Interviewer: The target is crossover junction endodeoxyribonuclease RusA from Bakolyvirus: MLEFRSYTVPYPPSVNRIWRAVEGRVVLSKVGRDYYRKAEAHVLKPGRVPPAITGCCVVWVRLWMPDNRARDIDNPIKVLFDLLTRCKVWVDDSQVDELHVSRARDENGGRVDIIVQYN

The starting nanobody, numbered sequentially along its chain, is: DVQLVESGGGLVQPGGSLRLSCAASGFTVGSSNWGWFRQAPGKEREFIGAIFRNDRNAFYAISEKGRFTISRDNSKNTLYLQMNSLRPEDTAVYYCAKIGSYSEAPEEWYNYWGQGTLVTVSS

Folding the sequences together gives this model.
């Protein structure tokens, strides 16, 4: 049966700000930790923990850009998929068979709207 | 509280056009994600396309784009599906749905479906 889940999360920081090198290791930066803490609160609500999606997914992403700076459209995707995996929306992002991404002007401030289609 | 009523279905000749409406009550159309779906006899429900909240542009599954257009009129709290160049294969019950958001309060988590409106494309 065709099913949908949707989420609205804050627009993520640039990939190069999420991680940093410390003594030859790559670790989550303070900016990254703060982002995931805020974003996870938009995905995980107390008393609502639906089962992880185990089948193939089609993902639709609408990027509401936080400003007019030039940005690669694919830059936020890794962060967003990691967010959904961390929140156990699915088991692993390899479940995604189709990804559709578009961006819009920031009329309401930066954010991301996500629809996950699955069976 | 939430109600969705589709209308505008009927019998139409191949090559014809129809505009389906989805009148919403119990919430504001502009603040939710919306989808249009259809189900042909003996087949599973098929996704046509959707529009994100606060968006003016819709997106579409499958190669139906160019013939079908989704729009929203916030002043009438109504969603539309414009269907052009209709073919017999488009015969189905058409549904609109409010797509629930897990990022909102509990009353917004669930999907809500209209009753459907029948479109028959036949000579």
């Amino acid at each position: 049966m065709l099913e949908f889940r949707s989420y609205t999360v804050p627009y993520p920081p640039s990939v190069n700000r999420i991680w940093r090198a410390v003594e030859g290791r790559v670790v989550l930066s303070k900016v990254g930790r703060d982002y995931y803490r805020k974003a996870e609160a938009h995905v995980l609500k107390p008393g609502r923990v639906p089962p992880a999606i185990t089948g193939c997914c089609v993902v639709w992403v609408r990027l509401w850009m936080p400003d007019n700076r030039a940005r690669d459209i694919d830059n936020p995707i890794k962060v967003l998929f990691d967010l959904l995996t961390r929140c156990k929306v699915w088991v692993d992002d390899s479940q995604v068979d189709e990804l559709h991404v578009s961006r819009a002007r920031d009329e309401n401030g930066g954010r991301v709207d996500i629809i996950v289609q699955y069976n | 509280d939430v109600q969705l009523v589709e209308s505008g279905g009927g019998l139409v000749q191949p090559g014809g056009s129809l505009r389906l409406s989805c009148a919403a009550s119990g919430f504001t159309v502009g603040s939710s994600n919306w989808g249009w779906f259809r189900q042909a006899p003996g087949k599973e429900r098929e996704f046509i396309g959707a529009i994100f909240r606060n968006d003016r542009n819709a997106f579409y599954a499958i190669s139906e784009k160019g013939r079908f257009t989704i729009s929203r009129d916030n002043s009438k709290n109504t969603l539309y599906l414009q269907m052009n160049s209709l073919r017999p294969e488009d015969t189905a019950v058409y549904y609109c749905a409010k797509i629930g958001s897990y990022s909102e309060a509990p009353e917004e988590w669930y999907n809500y479906w209209g009753q459907g409106t029948l479109v028959t494309v036949s000579s």

Designer: All structures and effects on binding here are a prediction model's estimates, presumably sensible but not measured.

Interviewer: The first round is G100P, in the binder's CDR3. What happens?

Designer: Predicted binding is essentially unchanged, so the starting design remains the parent sequence. Glycine hydrogen-bonds to target S6 through its backbone, and proline keeps that link, with a bond between the two backbones as well. Elsewhere, binder F52 trades contact with target W60 and R62 for S6.

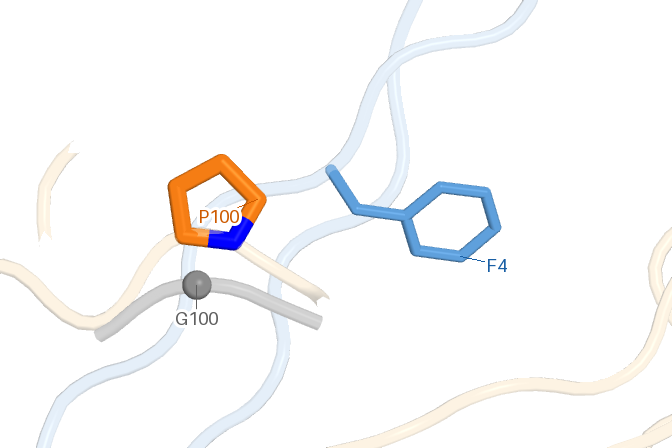
G100P near target F4, with the old side chain in gray, the new one in orange and target residues in blue. Each close-up shows one of several predicted models, with close polar atoms joined by dashes; the text goes by what most predictions agree on, which may be fewer bonds.

Interviewer: What about Y102D, in the same loop?

Designer: Computed binding goes down. Tyrosine lies against target R5, Y7, R48 and P50. Aspartate forms a salt bridge with R48 and a hydrogen bond to Y7, but packs only against Y7. Those polar links apparently cannot replace the broad surface of the ring.

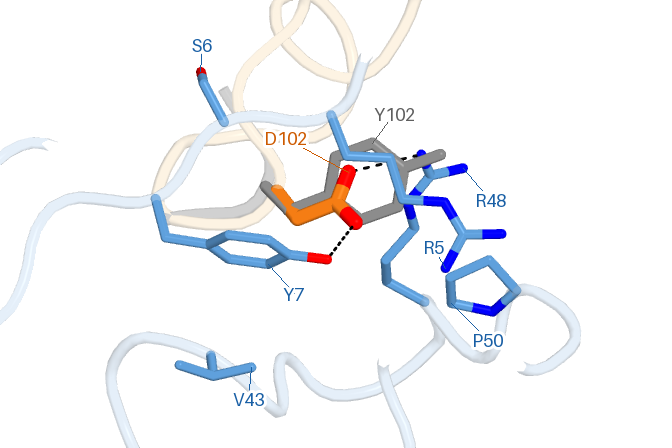
Y102D among target R5, S6, Y7, V43, R48 and P50.

Interviewer: And S101F, between those positions?

Designer: Predicted binding is improved, and this becomes the parent sequence. Serine only grazes target S6, Y7 and T8, whereas phenylalanine rests against all three. The larger, nonpolar side chain probably helps by covering a stretch of strand that serine leaves exposed.

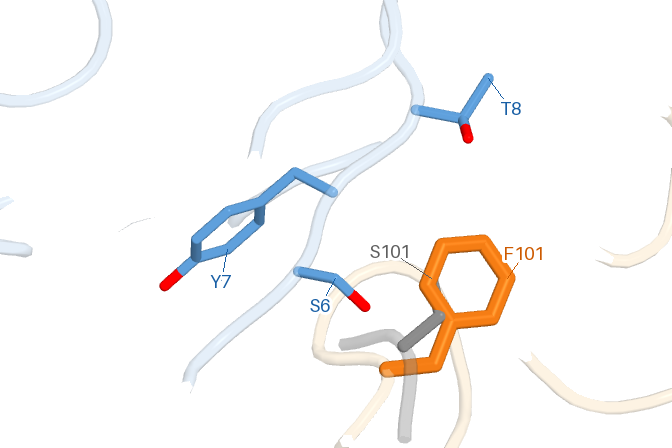
S101F beside target S6, Y7 and T8.

Interviewer: With F101 in place, how does W109L in CDR3 fare?

Designer: It is inferior by the score. Tryptophan spans R48 and P50 in a target loop, while the smaller leucine reaches only R48. Binder S103 also loses its hydrogen bond to the target T8 backbone, so the cost may extend beyond the mutated position.

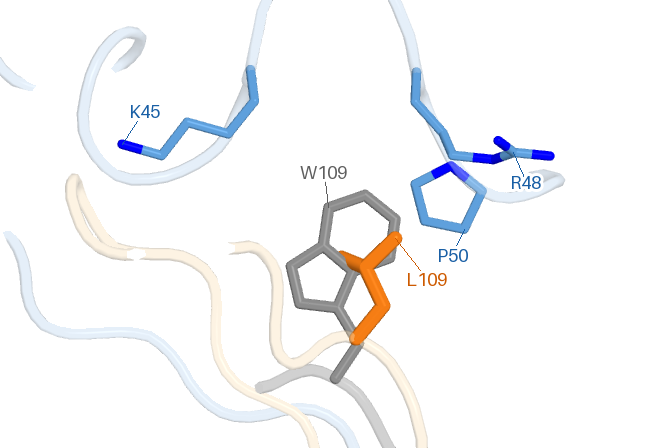
W109L with target K45, R48 and P50.

Interviewer: What does Y102L do?

Designer: It is predicted to impair binding. Leucine retains tyrosine's packing with target R5, Y7 and P50 and its backbone bond to S6, so the local contacts offer no clear explanation. More distant losses, including a salt bridge from binder R56 to target E107, may contribute.

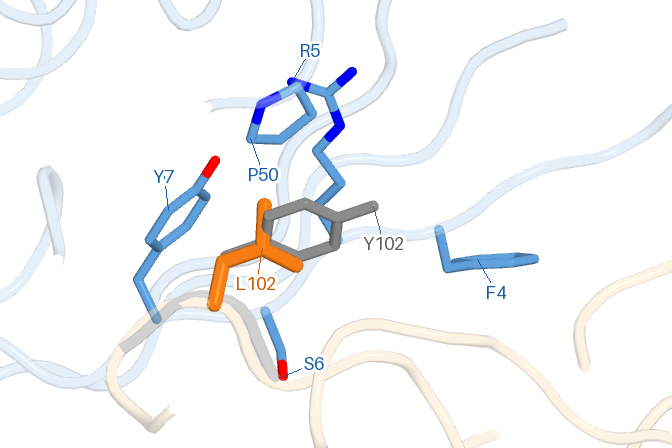
Y102L alongside target F4, R5, S6, Y7 and P50.

Interviewer: The next round returns to G100P, now beside F101. What is the result?

Designer: Computed binding goes up, and the parent sequence now carries both G100P and S101F. Glycine and proline make the same backbone bonds to target S6. Among other shifts, binder F47 gains contact with target F4, and binder S103 with target Y7.

Proline restricts backbone motion and may steady the loop in a way that pays off with phenylalanine next door. That is an inference, but it would fit the same mutation being neutral beside serine.

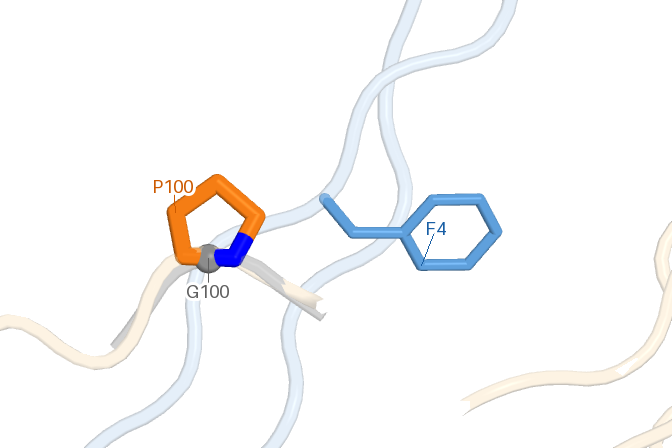
G100P shown with target F4.

Interviewer: How does W109L behave on this new parent sequence?

Designer: Predicted binding is sharply reduced. Here tryptophan lies against target K45 and R48, and leucine gives up both for P46. A broad aromatic ring suits the long side chains and positive charges of lysine and arginine, which may be why leucine substitutes poorly.

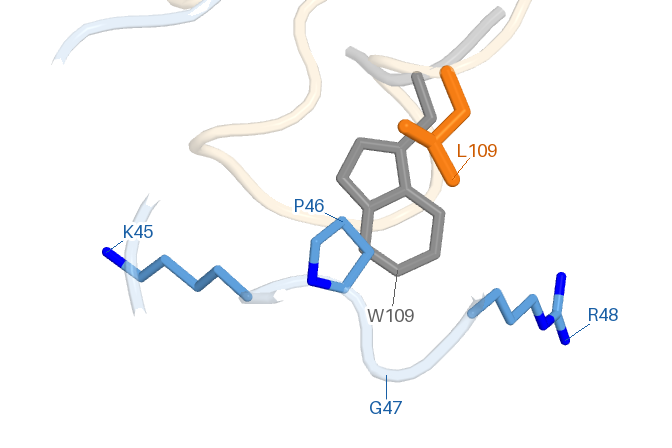
W109L by target K45, P46, G47 and R48.

Interviewer: What comes of Y102Q?

Designer: This mutation is inferior by the score. Glutamine keeps the backbone bond to target S6 but turns to H42, touching it and bonding to its backbone. Tyrosine's packing with target R5, Y7, R48 and P50 disappears, along with its hydrogen bond to R48, and the new contacts seem too little compensation.

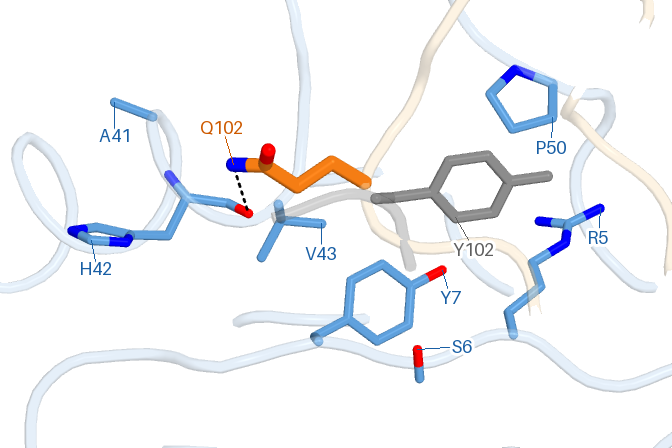
Y102Q amid target R5, S6, Y7, H42 and P50.

Interviewer: And Y102L, now that the binder has P100?

Designer: Computed binding goes down steeply. Leucine touches target Y7, V43, K45 and R48, but loses R5, P50 and the hydrogen bonds to S6 and R48. Binder F101 also comes away from target S6, suggesting that a nonpolar side chain alone does not keep this loop seated on the strand.

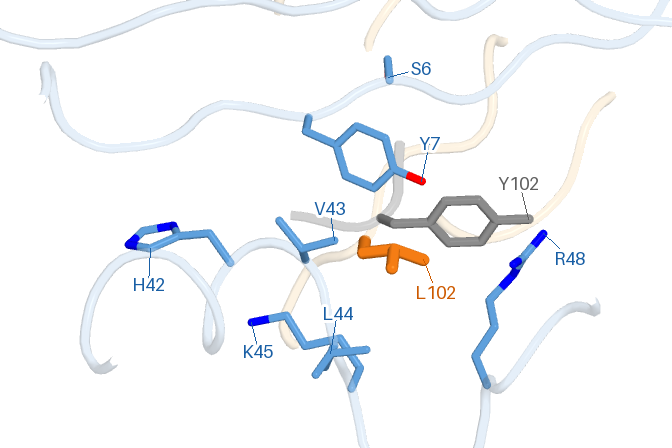
Y102L with target S6, Y7, V43, K45 and R48.

Interviewer: Over in CDR1, what is the effect of N33Y?

Designer: Predicted binding is reduced. Asparagine hydrogen-bonds to target S6, whereas tyrosine bonds to D113 and lies against D113 and I115. Meanwhile, binder F52 loses its contacts with those same three target residues. The new ring appears to displace one that already occupies this surface.

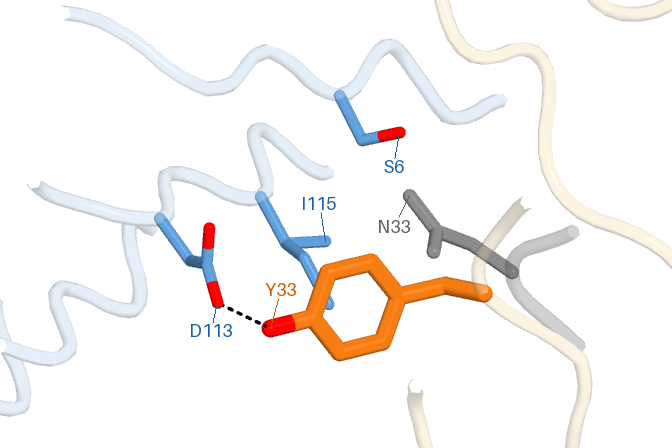
N33Y near target S6, D113 and I115.

Interviewer: Back in CDR3, how about S103N?

Designer: It is far inferior by the score. Serine nestles against target Y7, T8 and H42, bonding to the backbones of T8 and H42. Asparagine keeps the T8 bond and finds others to H42 and K45, but loses Y7 and the bond to the H42 backbone. The site probably favors serine's short reach.

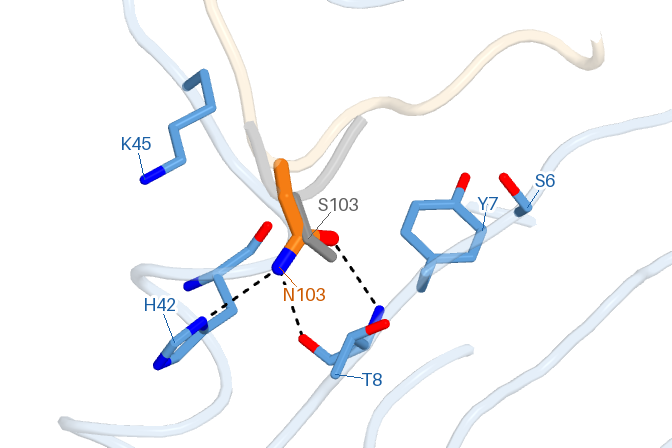
S103N among target S6, Y7, T8, H42 and K45.

Interviewer: What happens with N54T in CDR2?

Designer: It is predicted to impair binding severely. Asparagine's backbone hydrogen-bonds to target R111, while threonine has no lasting contact with the target. Binder N57 also loses its bond to target R62, and binder S103 its packing with target Y7 and T8. Threonine branches close to the backbone, which might reshape CDR2 and shift the wider interface.

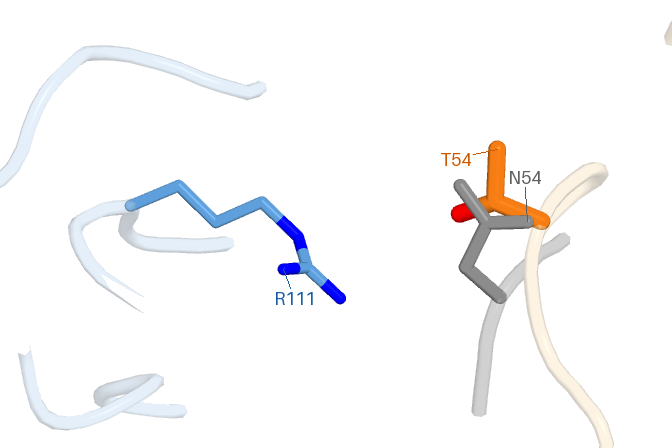
N54T beside target R111.

Interviewer: And the round with F101N?

Designer: Computed binding goes down, so phenylalanine stays. Asparagine touches target Y7 and hydrogen-bonds to T8, but lacks the ring's packing with S6 and T8. As with the original serine, a small polar group seems to offer less than broad coverage of the strand.

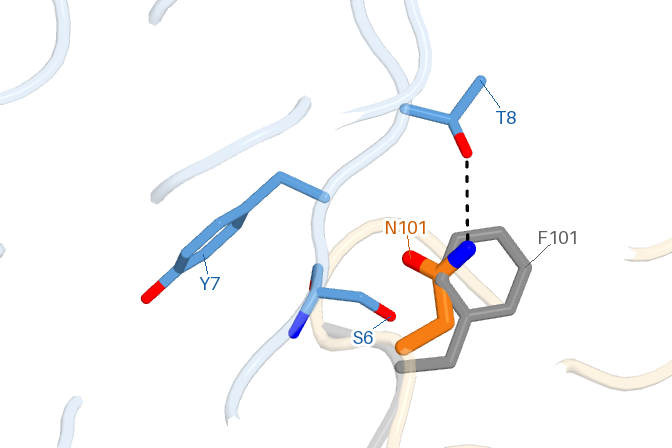
F101N with target S6, Y7 and T8.

Interviewer: Further along CDR3, what does E104I do?

Designer: Predicted binding is reduced. Both glutamate and isoleucine merely brush target K45, and nothing changes elsewhere, so the contacts do not account for the result.

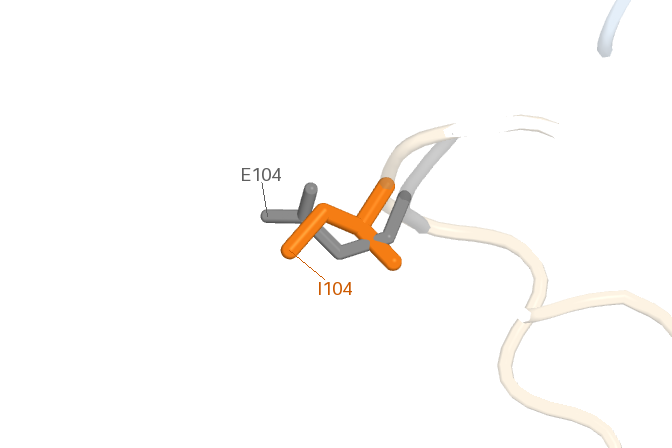
E104I, with no target residue near enough to show.

Interviewer: What about E104Y at the same position?

Designer: That is also inferior by the score. Tyrosine hardly reaches target K45 either. Both mutations remove a negative charge, so glutamate might offer a long-range attraction to the basic target loop or simply suit an exposed position, though this is conjecture.

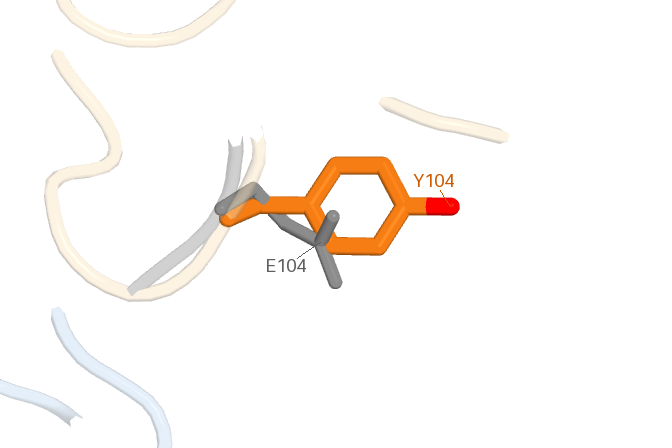
E104Y, without any target residue in drawing range.

Interviewer: How does W109E turn out?

Designer: Computed binding goes down a long way. Although target K45 and R48 are positively charged, glutamate makes no persistent contact where tryptophan lies against both. Binder Y102 also loses its backbone bond to target S6. An opposite charge is apparently no substitute for the ring's surface.

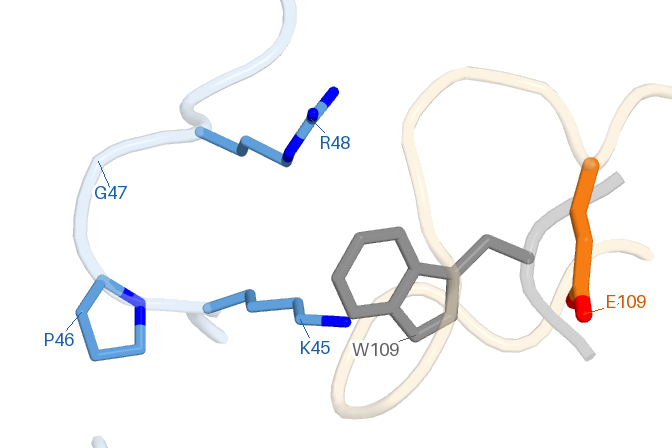
W109E near target K45, P46, G47 and R48.

Interviewer: What is the outcome for S103L?

Designer: Predicted binding is greatly reduced. Leucine has no hydroxyl to bond to the backbones of target T8 and H42, and it leaves serine's site to touch only K45. Together with asparagine, this suggests that larger side chains fit poorly here, whether polar or not.

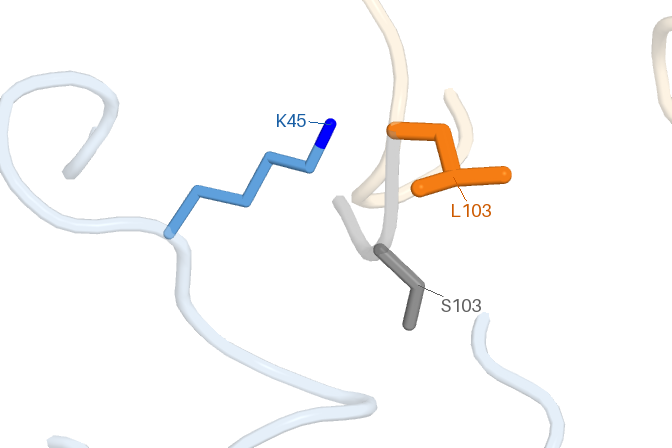
S103L by target K45, with the old binder overlaid on the new pose.

Interviewer: And Y102I?

Designer: It is markedly inferior by the score. Isoleucine keeps contact with target Y7 and P50 but loses R5, R48 and the backbone bond to S6. Like the other replacements here, it seems unable to match tyrosine's combination of a flat ring and a polar tip.

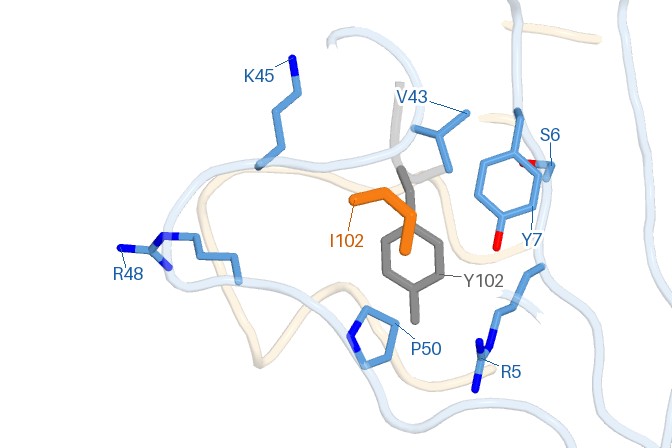
Y102I among target R5, S6, Y7, R48 and P50.

Interviewer: Which design is best overall?

Designer: The parent sequence with G100P and S101F is far superior to the start by the score, and its interface is predicted with confidence: DVQLVESGGGLVQPGGSLRLSCAASGFTVGSSNWGWFRQAPGKEREFIGAIFRNDRNAFYAISEKGRFTISRDNSKNTLYLQMNSLRPEDTAVYYCAKIPFYSEAPEEWYNYWGQGTLVTVSS

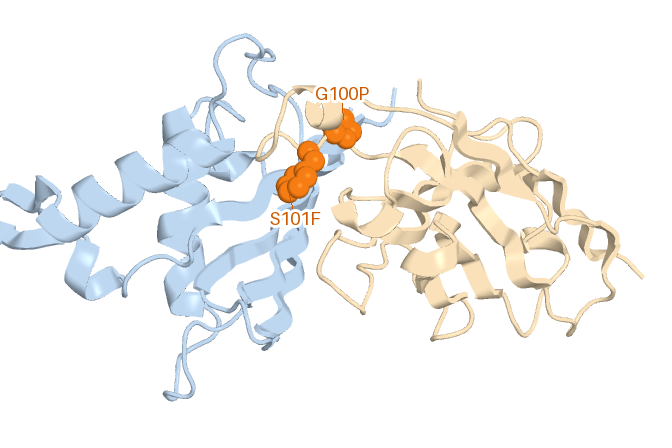
The whole final complex, with the target in pale blue, the binder in pale orange and the side chains from G100P and S101F as orange spheres.

Interviewer: So what does this target want from a binder?

Designer: The predictions favor a CDR3 that follows the target strand from R5 to T8 and bonds to S6 through its backbone. On the binder, that means phenylalanine at 101 to cover the strand, with proline at 100 helping once that ring is present. Tyrosine at 102 bridges the strand and the loop containing target R48, a small serine at 103 reaches the backbones of target T8 and H42, and tryptophan at 109 lies against target K45 and R48.

Outside CDR3, binder N33 and N54 are preferred to the one replacement tried at each. Binder F37, F47, F52 and F59 cover a surface that includes target F4, W60 and I115, and binder D55 pairs with target R62, although no round tests those positions.

The predictions argue against replacing the binder's rings at 101, 102 and 109 with smaller side chains, enlarging 103, crowding F52 from position 33, or exchanging E104 for a bulky uncharged residue. A new hydrogen bond or salt bridge is not expected to help here when it comes at the cost of aromatic packing.